# Nanobody variants against a bacterial HPr family phosphocarrier protein

Target, an HPr family phosphocarrier protein from bacteria: MKRAEVECVISNELGLHLRAAAALVKIAEGFTSEVTLYRDGMSANGKSIIALVTLAAAKGMRLRIVAEGSDADEAVSALGVLVSDGFGEST

Starting nanobody (numbered sequentially, not by an antibody scheme): QVQLAESGGGLVQPGGSLRLSCSASGGSGRILLAGWYRQAPGKQRELVASINVYEDDKTNYADSVKGRFTISRDNVEKRVYLEMNNLKPEDTAVYYCNALIRVDMYWGQGTQVTVSS

Predicted structure:
Amino acid sequence: MKRAEVECVISNELGLHLRAAAALVKIAEGFTSEVTLYRDGMSANGKSIIALVTLAAAKGMRLRIVAEGSDADEAVSALGVLVSDGFGEST
Amino acid sequence: QVQLAESGGGLVQPGGSLRLSCSASGGSGRILLAGWYRQAPGKQRELVASINVYEDDKTNYADSVKGRFTISRDNVEKRVYLEMNNLKPEDTAVYYCNALIRVDMYWGQGTQVTVSS
């Protein structure tokens, strides 16, 4: 079983709010790997919008995305692109 | 909006070869990450192969297909290929392509591959 991780910095003004969390889950659900996001001492299931919003990750904060499964590398690559792009939000 | 379509599936004998194609139509943007997954009856969908453009077209393969399958891409025509050689009955499945274009992940509807005598 593979494990992969990436660190990103949140760049959009609203951070990991409801719409951003939904975009993340939409990508994460396509992968068979388990996905977990970490902010400091908190963690969230990357396939749960509610868990992600509860993480309260704001602009400038570091996130660590961890995937475990056969497509873990692919999952963190795709999610890293999303976060680095600011969740597709213009700011 | 982008749509992915797979083609090239079919019935083949053990030891045979097939080449799957996945074409992206609509929208703009280049493929950044692409992959092939497969799902056999009663089983979960599994990664077969991927190609990561962000990492200089780095490829990844499931252990069960290494040495037999090759993933490749043509960014000009927005196509992704899976060349499958020395096919075995356990390769029988519906094959799906996916692609990350900009910040959205797209999935095709699948193409059936059947390897049987």
């Amino acid at each position: 079983m593979k494990r992969a991780e990436v660190e990103c910095v949140i760049s959009n003004e609203l951070g990991l709010h409801l719409r951003a969390a939904a975009a993340l889950v939409k990508i994460a659900e396509g992968f068979t790997s388990e996905v977990t996001l970490y902010r400091d001492g908190m963690s969230a299931n990357g396939k749960s919008i509610i868990a992600l919003v509860t993480l309260a990750a704001a602009k400038g904060m570091r996130l660590r995305i961890v995937a475990e499964g056969s497509d873990a590398d692919e999952a963190v690559s795709a999610l890293g692109v999303l976060v680095s792009d600011g969740f597709g939000e213009s700011t | 909006q982008v749509q992915l379509a797979e083609s090239g599936g079919g019935l083949v004998q053990p030891g045979g070869s097939l080449r799957l194609s996945c074409s992206a139509s609509g929208g703009s943007g280049r493929i950044l990450l692409a992959g092939w997954y497969r799902q056999a009856p009663g089983k979960q969908r599994e990664l077969v192969a991927s190609i990561n453009v962000y990492e200089d077209d780095k490829t990844n393969y499931a252990d069960s297909v290494k040495g037999r399958f090759t993933i490749s891409r043509d960014n000009v025509e927005k196509r992704v290929y899976l060349e499958m050689n020395n096919l075995k009955p356990e390769d029988t499945a519906v094959y799906y392509c996916n692609a990350l274009i900009r910040v959205d992940m797209y999935w095709g509807q699948g193409t059936q591959v059947t390897v049987s005598s």

All structures and binding outcomes described here were computed, not measured.

## The loops facing the target's helices

The Y54K variant, in CDR2, was set against the starting design, which served as the reference, and its predicted binding was indistinguishable. Like the tyrosine, the lysine lay against target V81, and it added a salt bridge to target D85. However, the binder shifted, and its Y37 and L47 lost interactions with target D71, which may have offset the new charge pair. The swap was not kept.

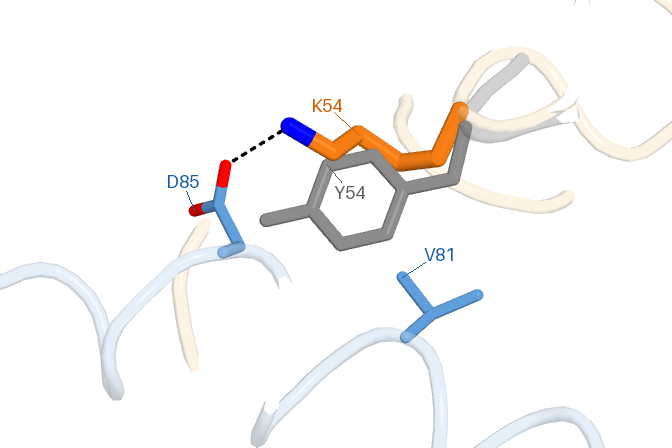
Y54K with target V81 and D85, the old binder laid onto the new pose; in close-ups the old side chain is gray, the new one orange and target residues blue. Each close-up shows one of several predicted models, with close polar atoms joined by dashes; the discussion ignores those that don't recur across predictions.

Together, L33Y in CDR1 and R102K in CDR3 pushed predicted binding sharply downward. In the reference, binder L33 rested on target E74 and A78, and binder R102 formed a salt bridge with target D85. The variant could not be placed reliably on the target, and this pair alone did not show which swap was responsible.

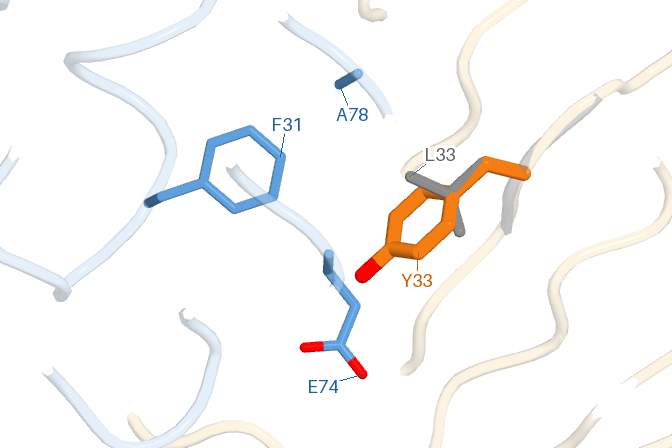
L33Y with target F31, E74 and A78, the variant laid onto the earlier design's pose.

The CDR3 pair R102S and V103K was binding-neutral in the prediction and was not adopted. The serine gave up the salt bridge to target D85, while the lysine left the valine's place on target L82 and D85 to lie against target A23. Binder D104 gained a salt bridge to target K26, so the loop appeared to have traded one set of contacts for a comparable one.

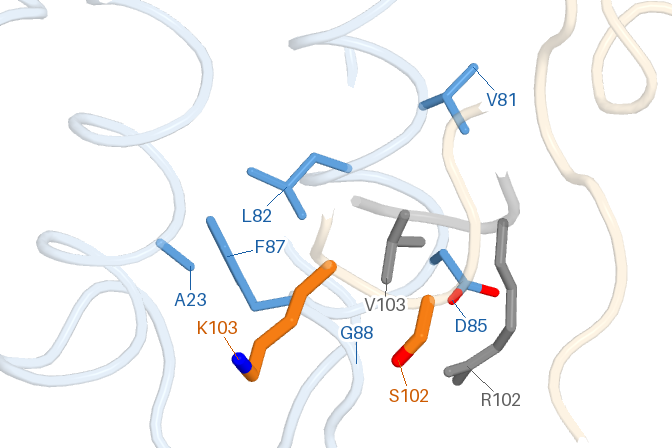
R102S and V103K with target A23, V81, L82, D85, F87 and G88.

When R102P and V103M were introduced, the modelled complex was much weaker. No dependable binding arrangement emerged, so the new contacts could not be read. Proline restricts the backbone and may have distorted CDR3, but its effect was not separated from that of the methionine.

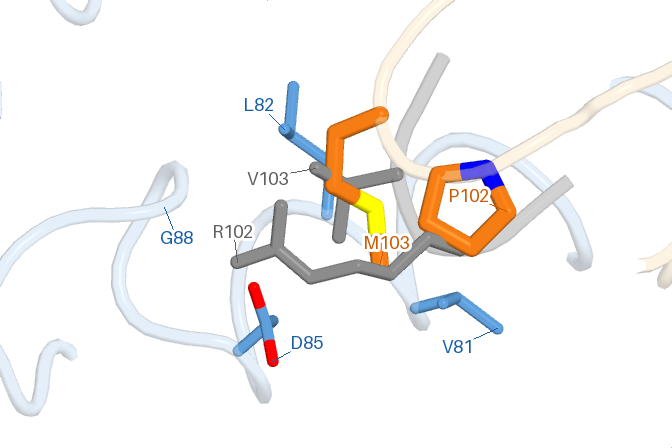
R102P and V103M with target V81, L82, D85 and G88.

## CDR3 and CDR1 around target A78

Predicted affinity for the variant carrying L100F and V103G, both in CDR3, went down steeply. The phenylalanine kept the leucine's contacts with target A78 and V81 and also reached target I27. The glycine only grazed target I27 and L82, where the valine had sat against target L82 and D85. Lost packing and a more flexible loop were plausible causes, although neither swap was tested alone.

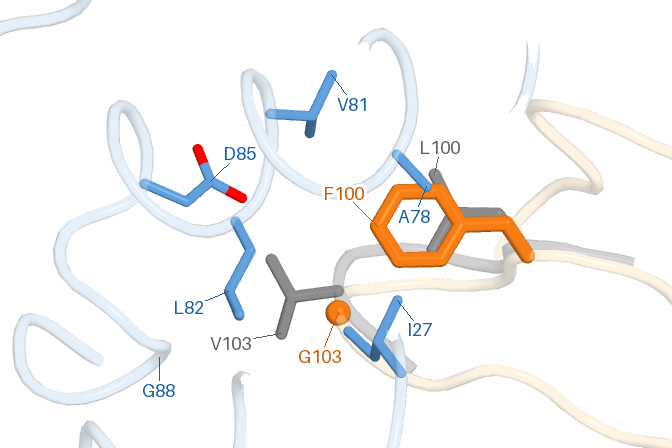
L100F and V103G with target I27, A78, V81, L82, D85 and G88.

The CDR3 variant with L100Y and M105F was compared with the reference, and its predicted binding was far inferior. Binder L100 had covered target A78 and V81, and binder M105 had leaned on target F31. With aromatic rings at both positions, the model found no convincing placement. Crowding or a buried hydroxyl could have contributed, but there were no contacts to confirm either.

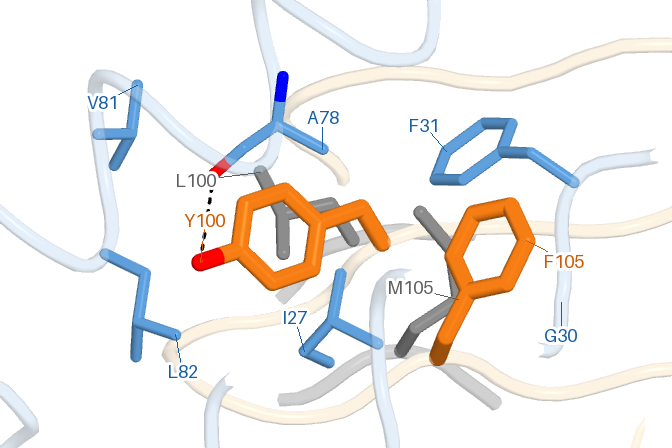
L100Y and M105F with target I27, G30, F31, A78, V81 and L82.

On its own, L33Y drove predicted binding far downward. The binder again lacked a reliable position on the target, showing that this swap was sufficient for a large loss without R102K. The leucine's place against target E74 and A78 probably had too little room for a tyrosine.

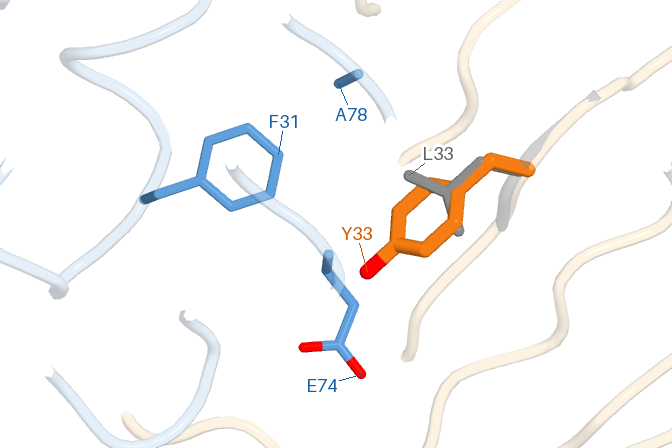
L33Y with target F31, E74 and A78, the variant laid onto the earlier design's pose.

L100I was a predicted loss for binding. The isoleucine still touched target A78 but no longer met target V81, and binder V103 lost its contact with target D85. Isoleucine branches closer to the backbone than leucine, which may have kept it from spanning this nonpolar patch. The starting design remained the reference.

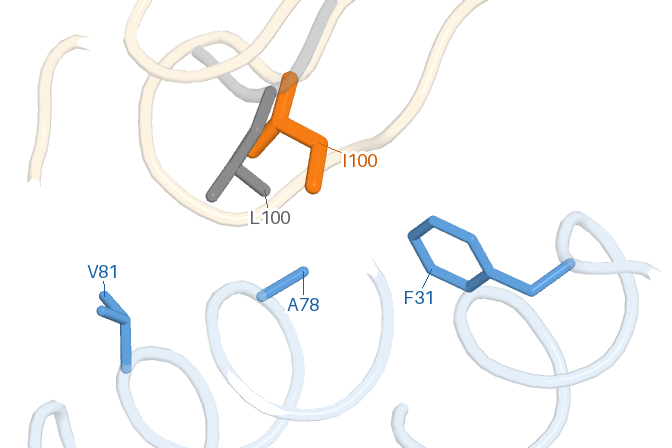
L100I with target F31, A78 and V81.

## CDR2 and CDR1 around target E74 and S77

When N52L was introduced in CDR2, the modelled complex was tighter. The asparagine's hydrogen bond to target S77 gave way to leucine packing against target E74, presumably along the nonpolar stem of the glutamate. Binder L33 moved from target E74 to S77, and binder K58 gained a salt bridge to target D73. These contacts together seemed to outweigh the lost hydrogen bond, and the variant became the reference.

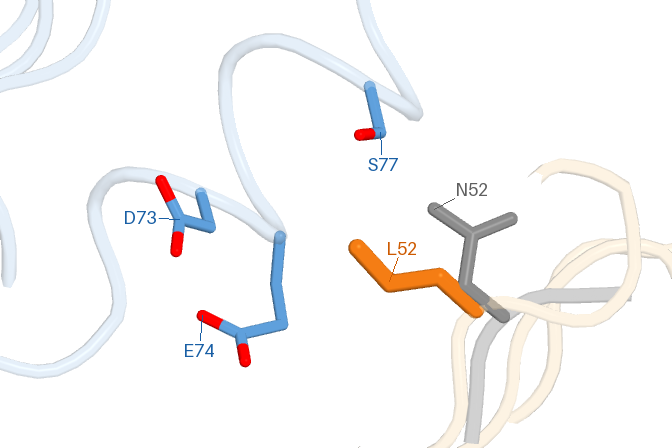
N52L with target D73, E74 and S77.

Predicted affinity for the L52G variant fell far below that of the new reference. Glycine made no lasting contact where the leucine had met target E74. The binder also changed position, and its framework residues Y37 and R45 lost hydrogen bonds to target D71 and the backbone of target G30, respectively. A side chain at position 52 thus appeared to help seat the wider interface.

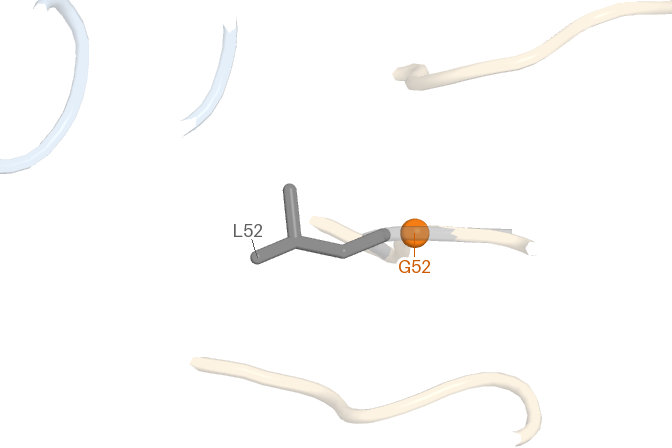
L52G, with the old binder laid onto the new pose and no target residue near enough to be drawn.

The L33Y variant of the N52L design was set against the reference, and its predicted binding was far inferior. Binder L33 now lay on target S77 and A78, yet tyrosine once more left the complex without a trustworthy model. The altered surroundings had apparently made no more room for the ring.

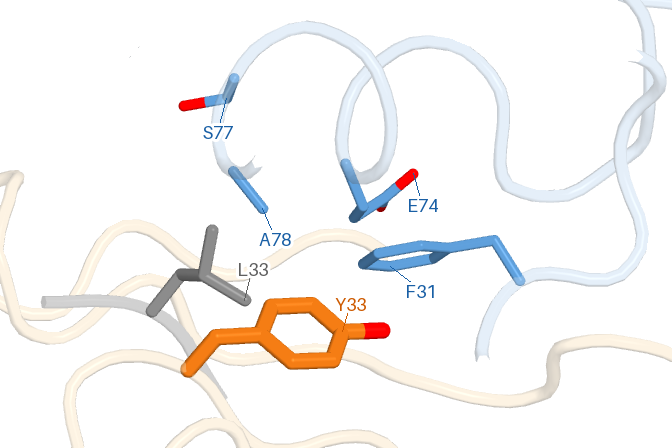
L33Y with target F31, E74, S77 and A78.

E55S, in CDR2, moved predicted binding neither up nor down. The glutamate had been hydrogen-bonded to target S77, whereas the shorter serine had no consistent partner. Binder Y54 took up a hydrogen bond to target S77, which may have compensated. The reference kept E55.

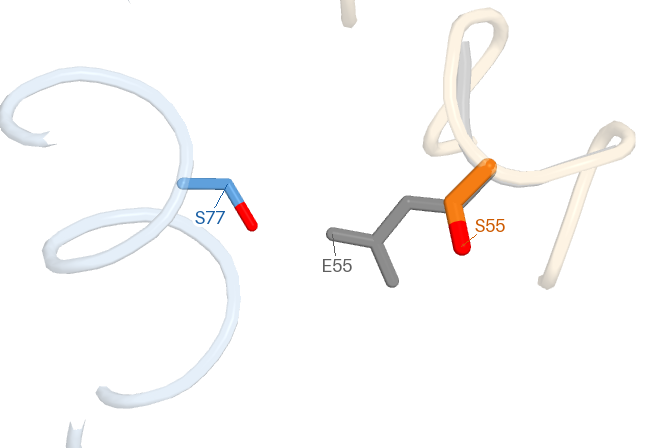
E55S with target S77.

## CDR3 and CDR2 along target D73 to D85

The combination of L100F and V103I was a predicted gain for binding. The phenylalanine extended the contact from target A78 and V81 to I27, while the isoleucine preserved the valine's contacts with target L82 and D85. Fuller coverage of this largely nonpolar surface was the likely benefit, though it could not be assigned to either swap. The contrast with L100F and V103G pointed to the glycine as the earlier liability, with the caveat that position 52 also differed. Both swaps joined N52L in the reference.

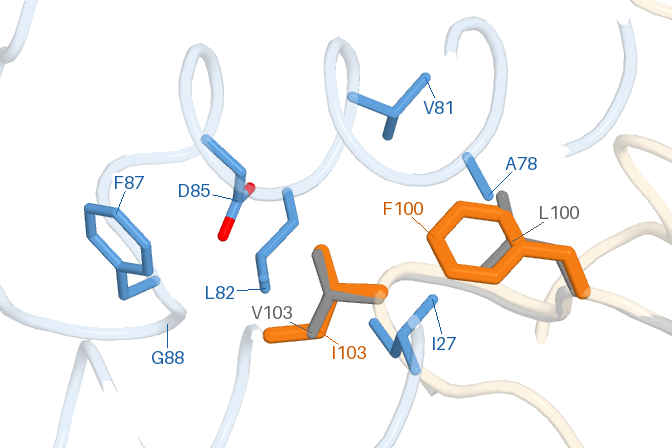
L100F and V103I with target I27, A78, V81, L82, D85, F87 and G88.

When S50G in CDR2 and R102S in CDR3 were introduced, the modelled complex was weaker. Binder S50 had both touched and hydrogen-bonded to target E74, and the glycine scarcely reached it. In this reference, R102 only brushed target V81, as did the serine that replaced it. The contacts therefore suggested position 50 as the source of the loss, without isolating it.

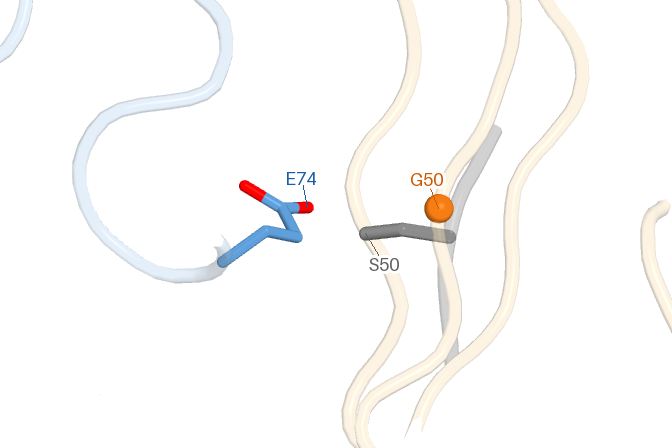
S50G with target E74.

Predicted affinity for the F100D variant dropped sharply. The ring's contacts with target I27, A78 and V81 shrank to a marginal touch on A78, and the binder settled in a different position. A short, charged side chain could not cover this nonpolar patch and would probably be costly to bury there.

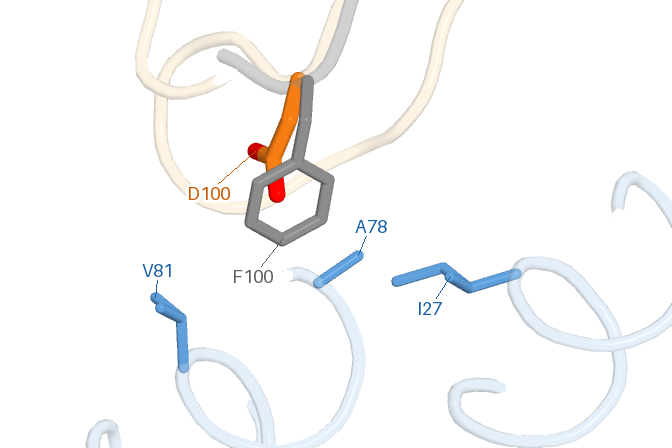
F100D with target I27, A78 and V81.

The variant with S50G and L52F, both in CDR2, was compared with the reference, and its predicted binding was much poorer. The hydrogen bond from binder position 50 to target E74 was again lost. The phenylalanine added target S77 to the leucine's contacts with D73 and E74, but binder K58 lost its salt bridge to target D73. Either swap, or both, could have contributed, and the reference was unchanged.

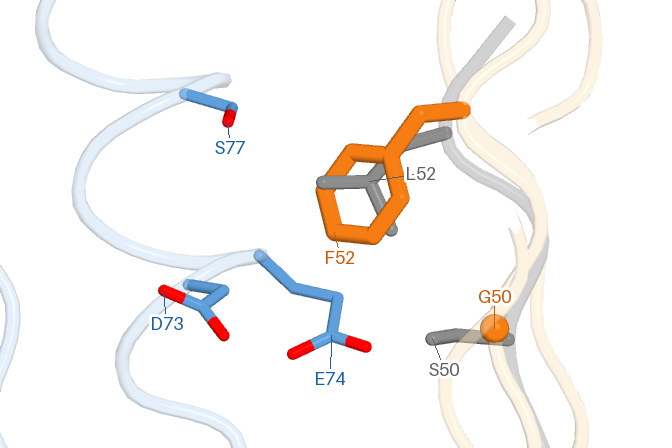
S50G and L52F with target D73, E74 and S77.

## The surfaces around target F31, E74 and I27

M105L, in CDR3, pushed predicted binding upward. The methionine had rested on target F31, and the leucine met both F31 and the neighbouring G30. Glycine leaves a shallow opening on a helix surface, which the branched, less flexible leucine may have filled more closely. This swap was carried into the reference.

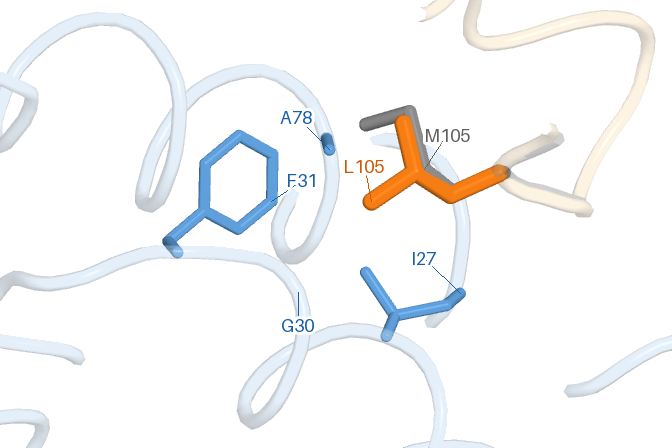
M105L with target I27, G30, F31 and A78.

L52Y was a large predicted loss for binding. The tyrosine kept the leucine's contact with target E74 and added hydrogen bonding to that residue, including its backbone. Meanwhile, binder L33 moved off target A78, and the salt bridge from binder K58 to target D73 disappeared, as it had in the variant containing L52F. The ring seemed to disturb its neighbours by more than its own bonds repaid.

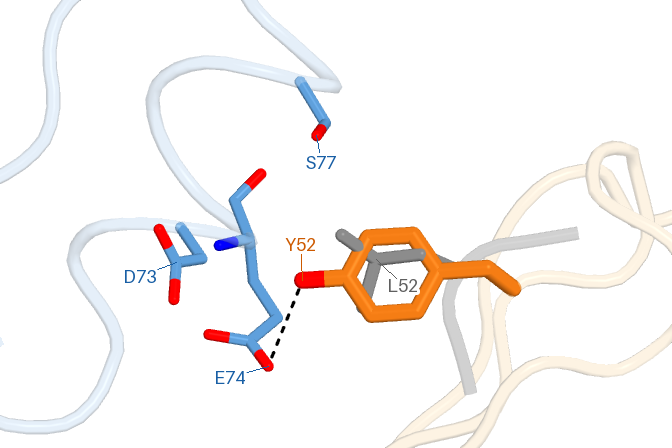
L52Y with target D73, E74 and S77.

When F100Y was introduced, the modelled complex was far weaker. The tyrosine retained the phenylalanine's contacts with target I27, A78 and V81 and added a hydrogen bond to the backbone of A78, so the contacts did not explain the loss. One possibility was the cost of stripping water from a hydroxyl in a nonpolar site. The reference kept F100.

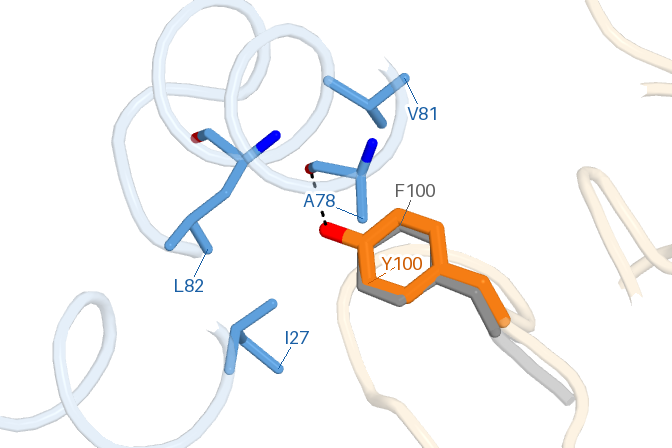
F100Y with target I27, A78, V81 and L82.

## The resulting interface

The best design carried N52L, L100F, V103I and M105L. Its predicted binding was far better than that of the starting nanobody, and its interface was modelled with confidence.

Final sequence: QVQLAESGGGLVQPGGSLRLSCSASGGSGRILLAGWYRQAPGKQRELVASILVYEDDKTNYADSVKGRFTISRDNVEKRVYLEMNNLKPEDTAVYYCNAFIRIDLYWGQGTQVTVSS

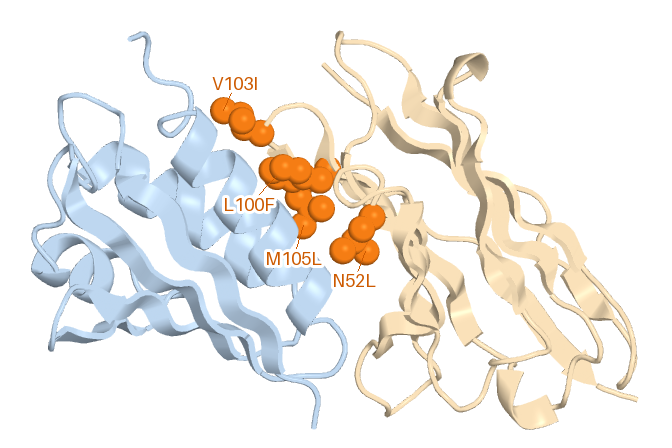
The whole final complex, with the target in pale blue, the binder in pale orange and the side chains that differ from the start as orange spheres.

On the target's largely nonpolar surface, the predictions favored hydrophobic side chains from CDR3: F100 across target I27, A78 and V81, I103 against target L82 and D85, and L105 against target G30 and F31. Position 100 was selective, with isoleucine scoring a loss and aspartate and tyrosine large ones. Position 103 tolerated lysine alongside R102S, but the pairs containing V103G or R102P fared badly. Salt bridges to target D85 appeared dispensable.

Around target E74, S77 and A78, the predictions favored leucine at binder positions 33 and 52, with S50 hydrogen-bonded to target E74 and K58 paired with target D73. Beside these, binder Y37 and L47 met target D71, binder N60 bonded to target K2, D73 and E74, and binder R45 and W107 met target G30. These framework residues and K58 were never swapped, so their importance was inferred from contacts alone.

Overall, the predictions favored closely fitting nonpolar side chains that left the surrounding polar contacts intact. They argued against tyrosine at binder positions 33, 52 and 100, against replacing contacting side chains with glycine, and against adding a hydrogen bond at the expense of fit.